# Editing a minibinder against Paenibacillus Hfq

The target is the RNA chaperone Hfq from Paenibacillus sp. YN15: MILLQEHQLSRLRKERSVCTIITINGARMKGVIDHFDKYVVLISESSGRSNMIFKHAISTIVEEKTKATKTSNHGGK

The starting design is a 77-residue minibinder: GLSPAEEAVRSTRRVLRESKNPNLRFLIPDEVDPKTGRPILHWKTVKQVRELIKSGELLPIFERLVAEVGFPLPYNQ

Folding the sequences together gives this model.
């Protein structure tokens, strides 16, 4: 069975969606997921900084809203 | 075969080997708050993480986090 977290990570990476990772100690980092595996996530900030985070240290991943591309227009706003 | 912490060290080695980004950082849960038992996370440089791996210190750091956070594992219980 695949965890929702891994499905979400795969989509965020493939779509290059901007997201914010919130750690268990409350730190926030915003960027695009470049890579992940079973235990780690690599997120690249717009500044060019790349951060590796152990998945067990992640509290929440918040997806930023982005414009839908050609396929559909979600949200309508 | 490898334990979750051993897999996380492997993942960290892979990130070190494959990343071309000079601004790579690692968020490492290298301490525990003795009052709360919560992990304390610190940013580490590539050099610092290589030293942790070489000294054998990274594995027990990840073992402690896995034990403190418990289960489920990132994708299954």
């Amino acid at each position: 069975m695949i965890l929702l977290q891994e499905h979400q990570l795969s989509r965020l990476r493939k779509e290059r969606s901007v997201c914010t990772i919130i750690t268990i100690n409350g730190a926030r980092m915003k960027g695009v997921i470049d890579h992940f595996d079973k235990y780690v996530v690599l997120i690249s900030e717009s500044s060019g900084r790349s951060n590796m985070i152990f998945k067990h240290a992640i509290s929440t991943i918040v997806e930023e809203k982005t414009k839908a591309t050609k396929t559909s227009n979600h949200g309508g706003k | 075969g490898l334990s979750p912490a051993e897999e996380a060290v492997r993942s960290t080695r892979r990130v070190l080997r494959e990343s071309k980004n000079p601004n790579l950082r690692f968020l490492i849960p290298d301490e525990v708050d003795p009052k709360t038992g919560r992990p304390i996370l610190h940013w580490k440089t590539v050099k610092q993480v290589r030293e942790l791996i070489k000294s054998g210190e990274l594995l027990p750091i990840f073992e402690r986090l896995v034990a403190e956070v418990g289960f489920p594992l990132p994708y299954n219980q």

The site centres on a target strand running through Ser50, Met52 and Phe54. The binder's first strand pairs with it through backbone hydrogen bonds, and its first helix lies over the target's Asp37, Tyr39, Val40, Met52 and Phe54. The binder's second strand meets target Ile24, Asn25 and Met29, while its C-terminal loop reaches target His56.

Every structure here, and every gain, loss or tie, is a computational estimate rather than a measurement. Each step makes one edit to the baseline, meaning the best design so far.

## Step 1: Pro72→Phe

Pro72, in the binder's C-terminal loop, only grazes target His56. In silico, the Phe variant's affinity is on par with the baseline's, and the edit is dropped. The new ring merely brushes target Ile2, and binder Pro74 loses target Lys55. In this pose the larger side chain seems to find little surface to cover.

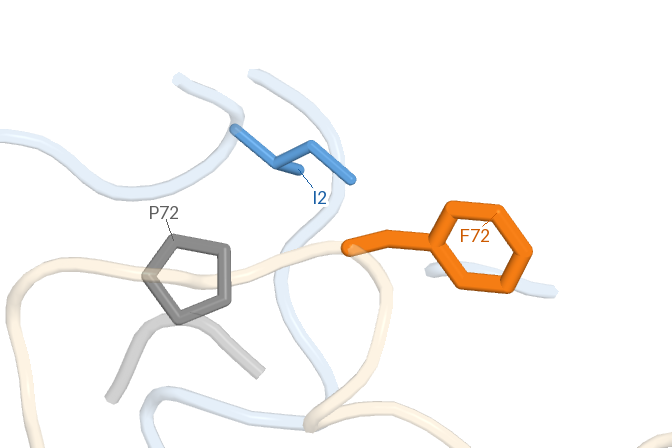
Pro72→Phe near target Ile2, with the old binder laid onto the new pose; close-ups show the old side chain in gray, the new one in orange and target residues in blue. Here and below, any dashes link polar atoms that lie close in one sampled model; only those that persist from model to model count as bonds in the text.

## Step 2: Thr12→Val

Thr12, on the binder's first helix, rests against target Met52. Following the edit to Val, the complex shows improved predicted binding, and this variant becomes the baseline.

Val12 touches target Phe54 as well as Met52. Valine has nearly threonine's shape, with a methyl in place of the hydroxyl, which probably suits these nonpolar neighbours better. Binder Glu7 also gains a salt bridge to target Lys38 and a hydrogen bond to Tyr39, though binder Pro4 and Leu65 lose contacts.

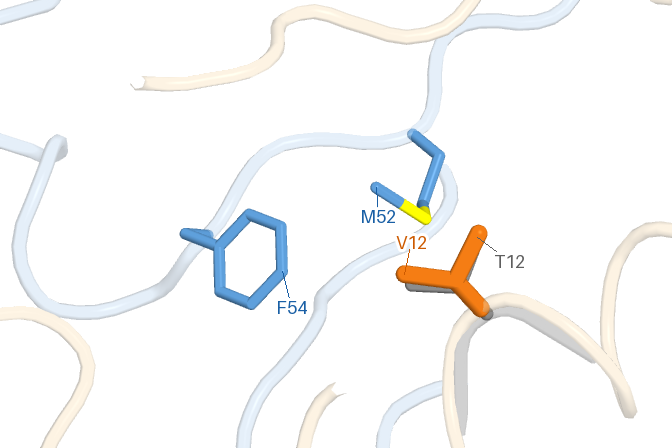
Thr12→Val with target Met52 and Phe54.

## Step 3: Pro72→Tyr

In the new baseline, binder Pro72 lightly touches target Tyr39, Phe54 and His56. With Tyr here, the binder is expected to grip the target more loosely, so Pro stays.

Tyr72 lies against those same residues and adds a backbone hydrogen bond to His56, while binder Phe71 loses target Phe54 and binder Asn23 loses target Arg49. Those losses, or the cost of accommodating a hydroxyl, may outweigh the closer fit.

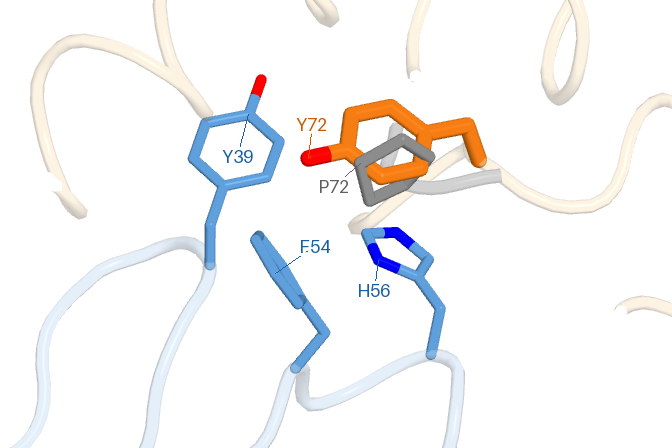
Pro72→Tyr with target Tyr39, Phe54 and His56.

## Step 4: Ser11→Tyr

Ser11, on the binder's first helix, hydrogen-bonds to target Asp37 and touches Val40. Modelled binding deteriorates sharply with Tyr, and the edit is discarded. The ring leans on target Asp37 and Tyr39, but both original interactions vanish. Tyrosine probably holds its hydroxyl too far out to replace serine's.

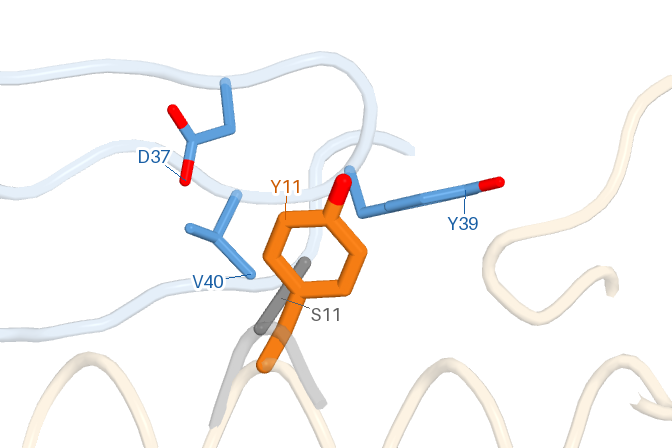
Ser11→Tyr with target Asp37, Tyr39 and Val40.

## Step 5: Leu41→Lys

Leu41, on the binder's second strand, sits against target Ile24, Asn25 and Ala57. Relative to the baseline, Lys makes the predicted interaction much weaker, so Leu is retained.

Lys41 hardly reaches Ile24 and Ala57, and binder Leu27, Arg38 and Pro39 lose their contacts with target Thr23 or Ile24. A flexible, charged chain with no acidic partner is likely a poor substitute on this largely nonpolar patch.

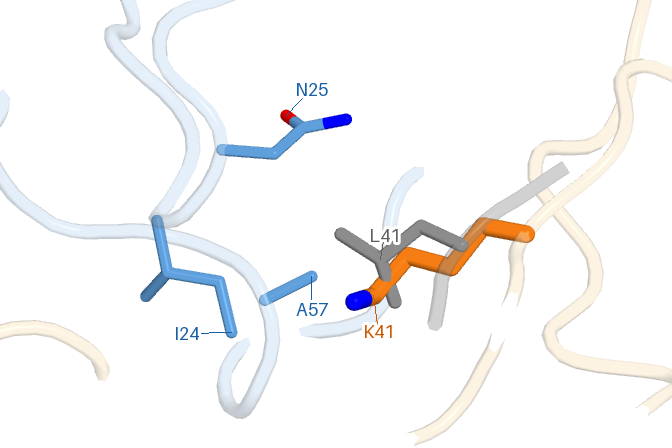
Leu41→Lys with target Ile24, Asn25 and Ala57.

## Step 6: Leu27→Ile

Leu27, on the binder's first strand, touches target Thr23 and pairs its backbone with Met52. The Ile variant's computed affinity declines, and the baseline stands.

Ile27 keeps the pairing but trades Thr23 for target Met29, Asn51 and Ile53. Binder Arg25 and Trp43 both lose their hold on target Asn51, while other contacts form. The rearrangement may be costly, but the contacts give no clear explanation.

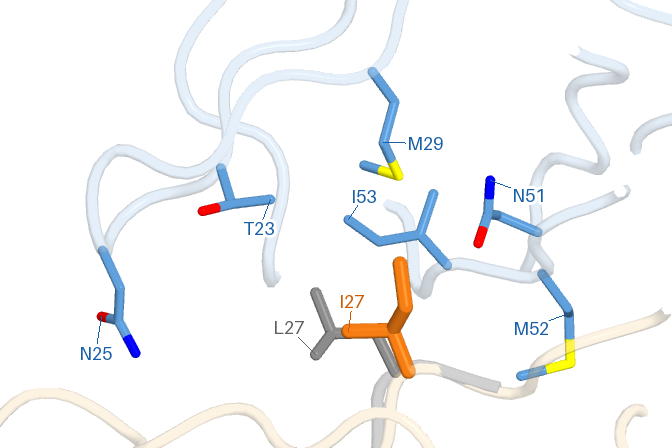
Leu27→Ile with target Thr23, Met29, Asn51, Met52 and Ile53.

## Step 7: Pro39→Val

Pro39, on the binder's second strand, rests on target Ile24. After the edit to Val, the complex shows essentially unchanged predicted binding, and Pro stays. Val39 only skims Ile24, and binder Arg38 loses its hydrogen bond to that residue's backbone, suggesting that neither interaction contributes much.

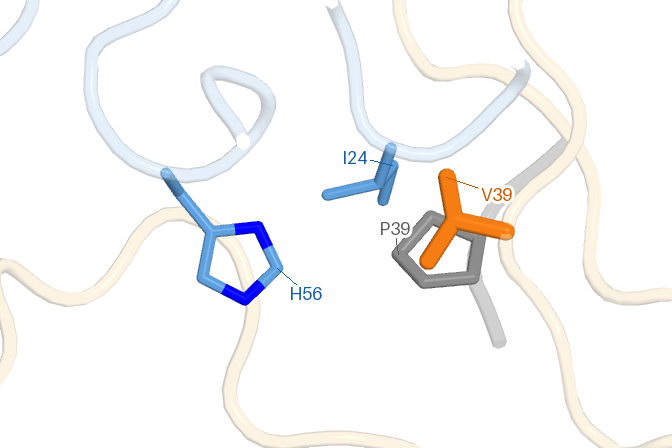
Pro39→Val with target Ile24 and His56.

## Step 8: Pro72→Phe

The edit from step 1 now meets a baseline carrying Val12, in which binder Pro72 grazes target Tyr39, Phe54 and His56. Once it is made, the binder is predicted to grip the target more tightly, and the variant becomes the baseline.

Phe72 settles against target Tyr39 and Phe54, although binder Ala8 and Phe71 lose Phe54. Val12 may have adjusted the pose enough to bring these aromatic partners within reach. Tyr reached them too, so its poorer result plausibly traces to its hydroxyl.

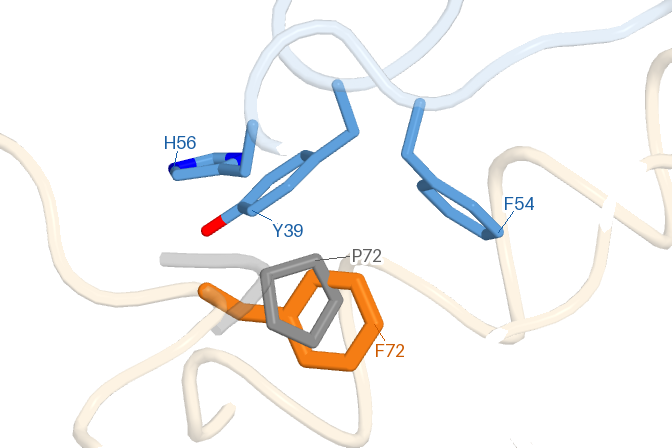
Pro72→Phe with target Tyr39, Phe54 and His56.

## Step 9: Leu27→Val

Binder Leu27 still touches target Thr23 and pairs with Met52. Computed binding holds steady with Val, which is not adopted.

Val27 keeps its backbone pairing and contacts target Met52 and Ile53 instead of Thr23. Nearby, binder Asn21 gains a hydrogen bond to target Ser50 as binder Asn23 loses one. Val also branches next to the backbone, so branching alone cannot explain the decline with Ile.

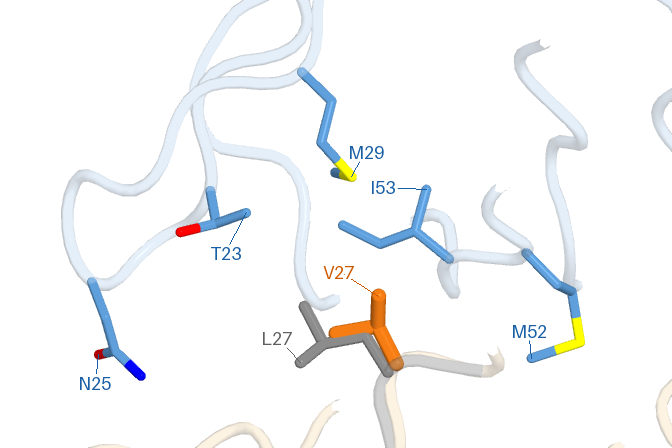
Leu27→Val with target Thr23, Met52 and Ile53.

## Step 10: Val15→Trp

Val15, on the binder's first helix, nestles against target Leu42 and Met52. Trp makes the modelled interaction far weaker than the baseline's and is rejected.

Trp15 reaches target His35, Val40 and Met52 and hydrogen-bonds to Asp37, but the pose shifts. Binder Val12 leaves target Met52, and binder Asn23 unpairs from target Ser50. The large ring probably forces the helix out of place.

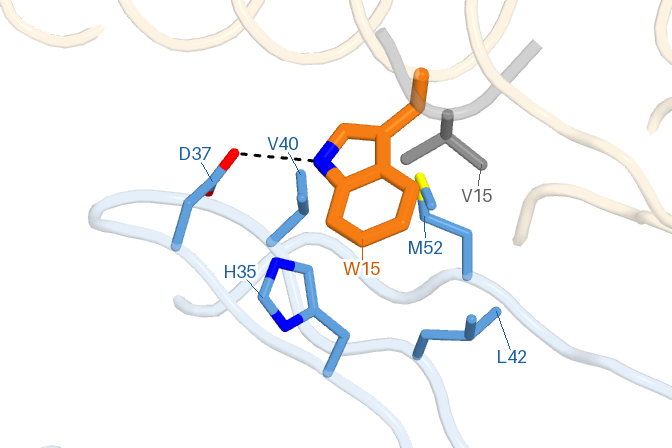
Val15→Trp with target His35, Asp37, Val40, Leu42 and Met52.

## Step 11: Val15→Ile

This edit adds a single carbon to binder Val15, beside target Leu42 and Met52. In silico, affinity falls far below the baseline's, so Val remains.

Ile15 keeps both contacts and adds target Val40, yet the pose shifts again, and binder Phe72 loses target Tyr39 and Phe54. Together with the Trp result, this suggests a space with no room beyond valine.

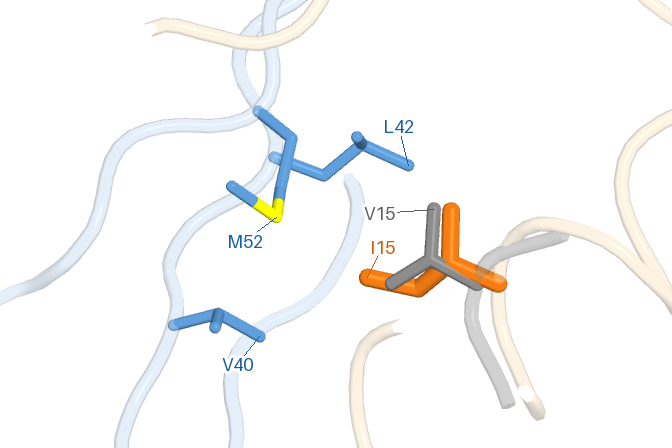
Val15→Ile with target Val40, Leu42 and Met52.

## Step 12: Ala67→Val

Ala67, on the binder's third helix, makes no lasting contact with the target. With Val, predicted binding is about the same, and the edit is dropped. Binder Phe71 regains target Phe54, but Val67 itself stays clear of the interface, which likely explains the tie.

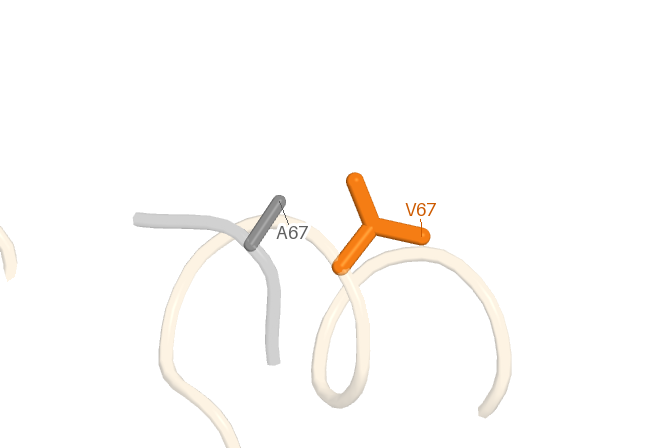
Ala67→Val, with no target residue close enough to draw.

## Step 13: Leu27→Met

Here an unbranched side chain replaces binder Leu27, which touches target Thr23 and pairs with Met52. The binder is expected to grip about as tightly as before, and Leu stays. Met27 preserves both interactions. The position seems to accept several nonpolar shapes, though none tried improves on leucine.

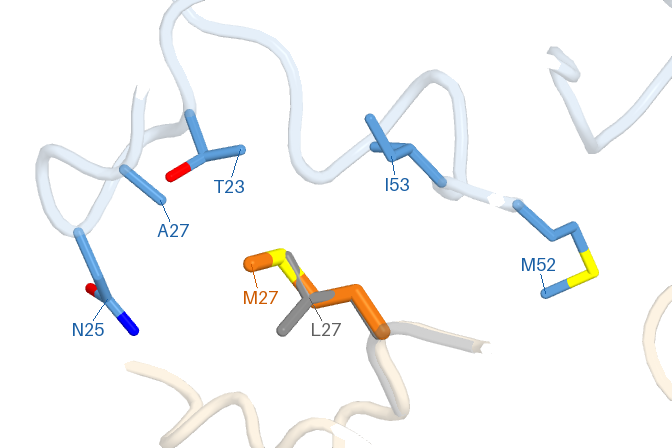
Leu27→Met with target Thr23, Met52 and Ile53.

## Step 14: Phe26→Glu

Phe26, on the binder's first strand, covers target Met52. Modelled binding deteriorates severely with Glu, and the edit is discarded. The variant has no reliable placement on the target, so new contacts cannot be read. Putting a charge against methionine, and perhaps disturbing the binder's own packing, could account for this.

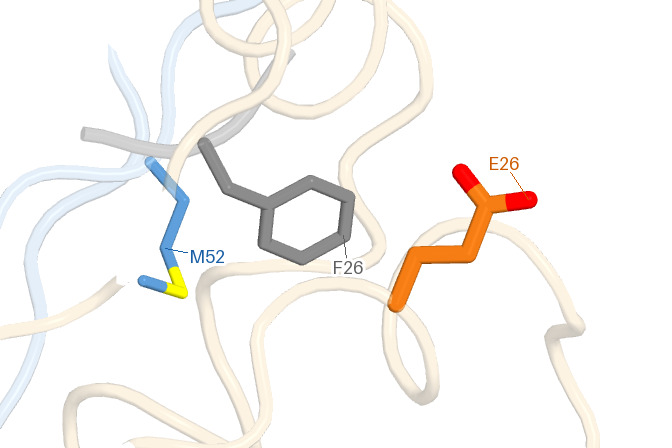
Phe26→Glu near target Met52, with the variant laid onto the earlier design's pose.

## Step 15: Leu73→Ile

Leu73, in the binder's C-terminal loop, makes a backbone hydrogen bond to target His56. Relative to the baseline, Ile makes the predicted interaction much weaker, so Leu is kept.

Ile73 loses that bond and only brushes His56. Binder Phe71 also leaves target Ala57, and binder Tyr75 leaves target Ile2. Branching next to the backbone may disfavor the loop shape these contacts need.

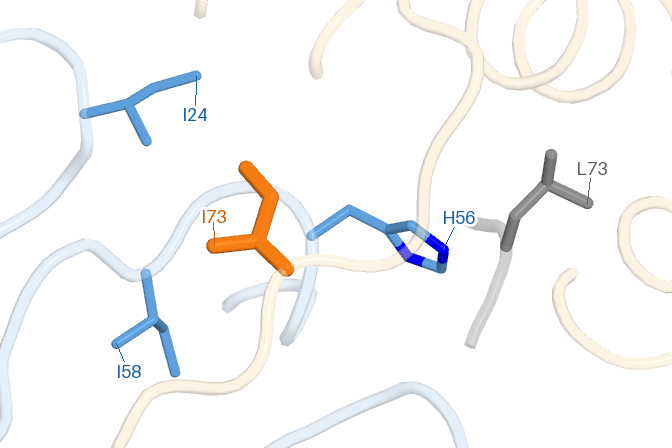
Leu73→Ile with target Ile24, His56 and Ile58, the old binder laid onto the new pose.

## Step 16: Arg25→Asn

Arg25, on the binder's first strand, pairs its backbone with target Ser50 and Met52, hydrogen-bonds to Asn51 and lies against the like-charged Arg49. The Asn variant's computed affinity matches the baseline's, and Arg stays.

The binder's Asn25 keeps the pairing and the Arg49 contact, shedding both the like charge and the Asn51 bond. These effects may cancel, or the backbone may do most of the work.

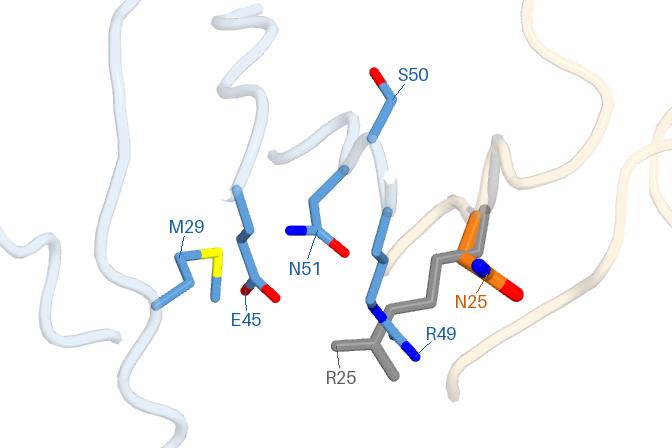
Arg25→Asn with target Glu45, Arg49, Ser50 and Asn51.

## Step 17: Asn23→Asp

Asn23, in the loop before the binder's first strand, touches target Arg49 and pairs its backbone with Ser50. Following the edit to Asp, predicted binding is effectively unchanged, and the baseline stands. Asp23 keeps the same contacts but forms no salt bridge with Arg49, so its charge apparently adds little.

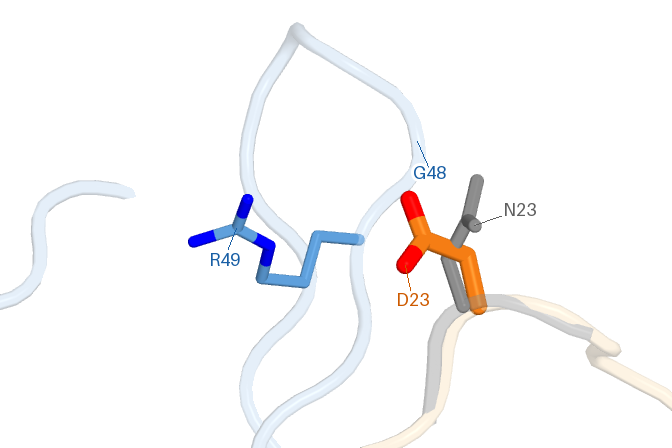
Asn23→Asp with target Gly48 and Arg49.

## Step 18: Ser11→Tyr

The edit from step 4 returns on the baseline carrying Phe72, where binder Ser11 still bonds to target Asp37 and touches Val40. The binder is predicted to grip far more loosely, and Ser is retained. This time no dependable pose emerges. Both attempts suggest that the spot cannot accommodate a large ring.

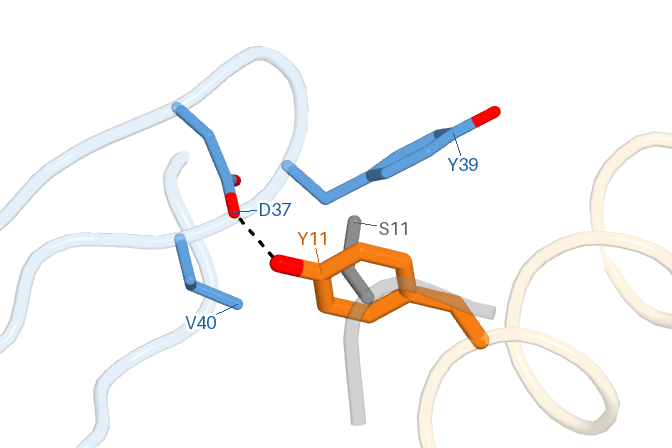
Ser11→Tyr with target Asp37, Tyr39 and Val40.

## The final design

The best design carries Thr12→Val and Pro72→Phe. It is predicted to bind far better than the starting design, with a confidently modelled interface.

Its sequence is: GLSPAEEAVRSVRRVLRESKNPNLRFLIPDEVDPKTGRPILHWKTVKQVRELIKSGELLPIFERLVAEVGFFLPYNQ

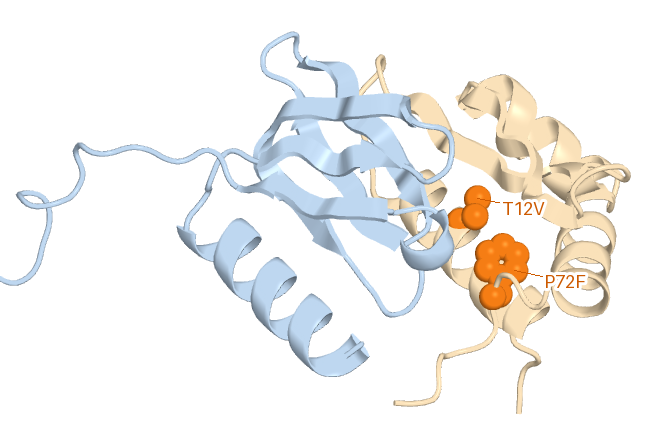
The final complex, with the target in pale blue, the binder in pale orange and the edited side chains Val12 and Phe72 as orange spheres.

## What this target wants

The predictions favor a binder that pairs a strand with the backbone of target Ser50 and Met52 and covers the neighbouring nonpolar surface with closely fitted side chains. On the binder, that means Val12 against target Met52 and Phe54, Val15 against Leu42 and Met52, Phe26 over Met52, and Leu41 against Ile24 and Asn25. Phe72 adds aromatic contact with target Tyr39 and Phe54, though it helps only with Val12 present.

They also favor a small hydrogen-bonding Ser11 beside target Asp37, and Leu73, whose backbone bonds to target His56. Binder positions 23, 25, 39 and 67 tolerate the edits tried, and position 27 accepts Leu, Val or Met.

The models disfavor extra bulk at binder positions 11 and 15, Glu at 26, Lys at 41, Tyr at 72, and Ile at 27 or 73. Added contacts alone are a poor guide, since several edits touch more of the target yet lower predicted binding.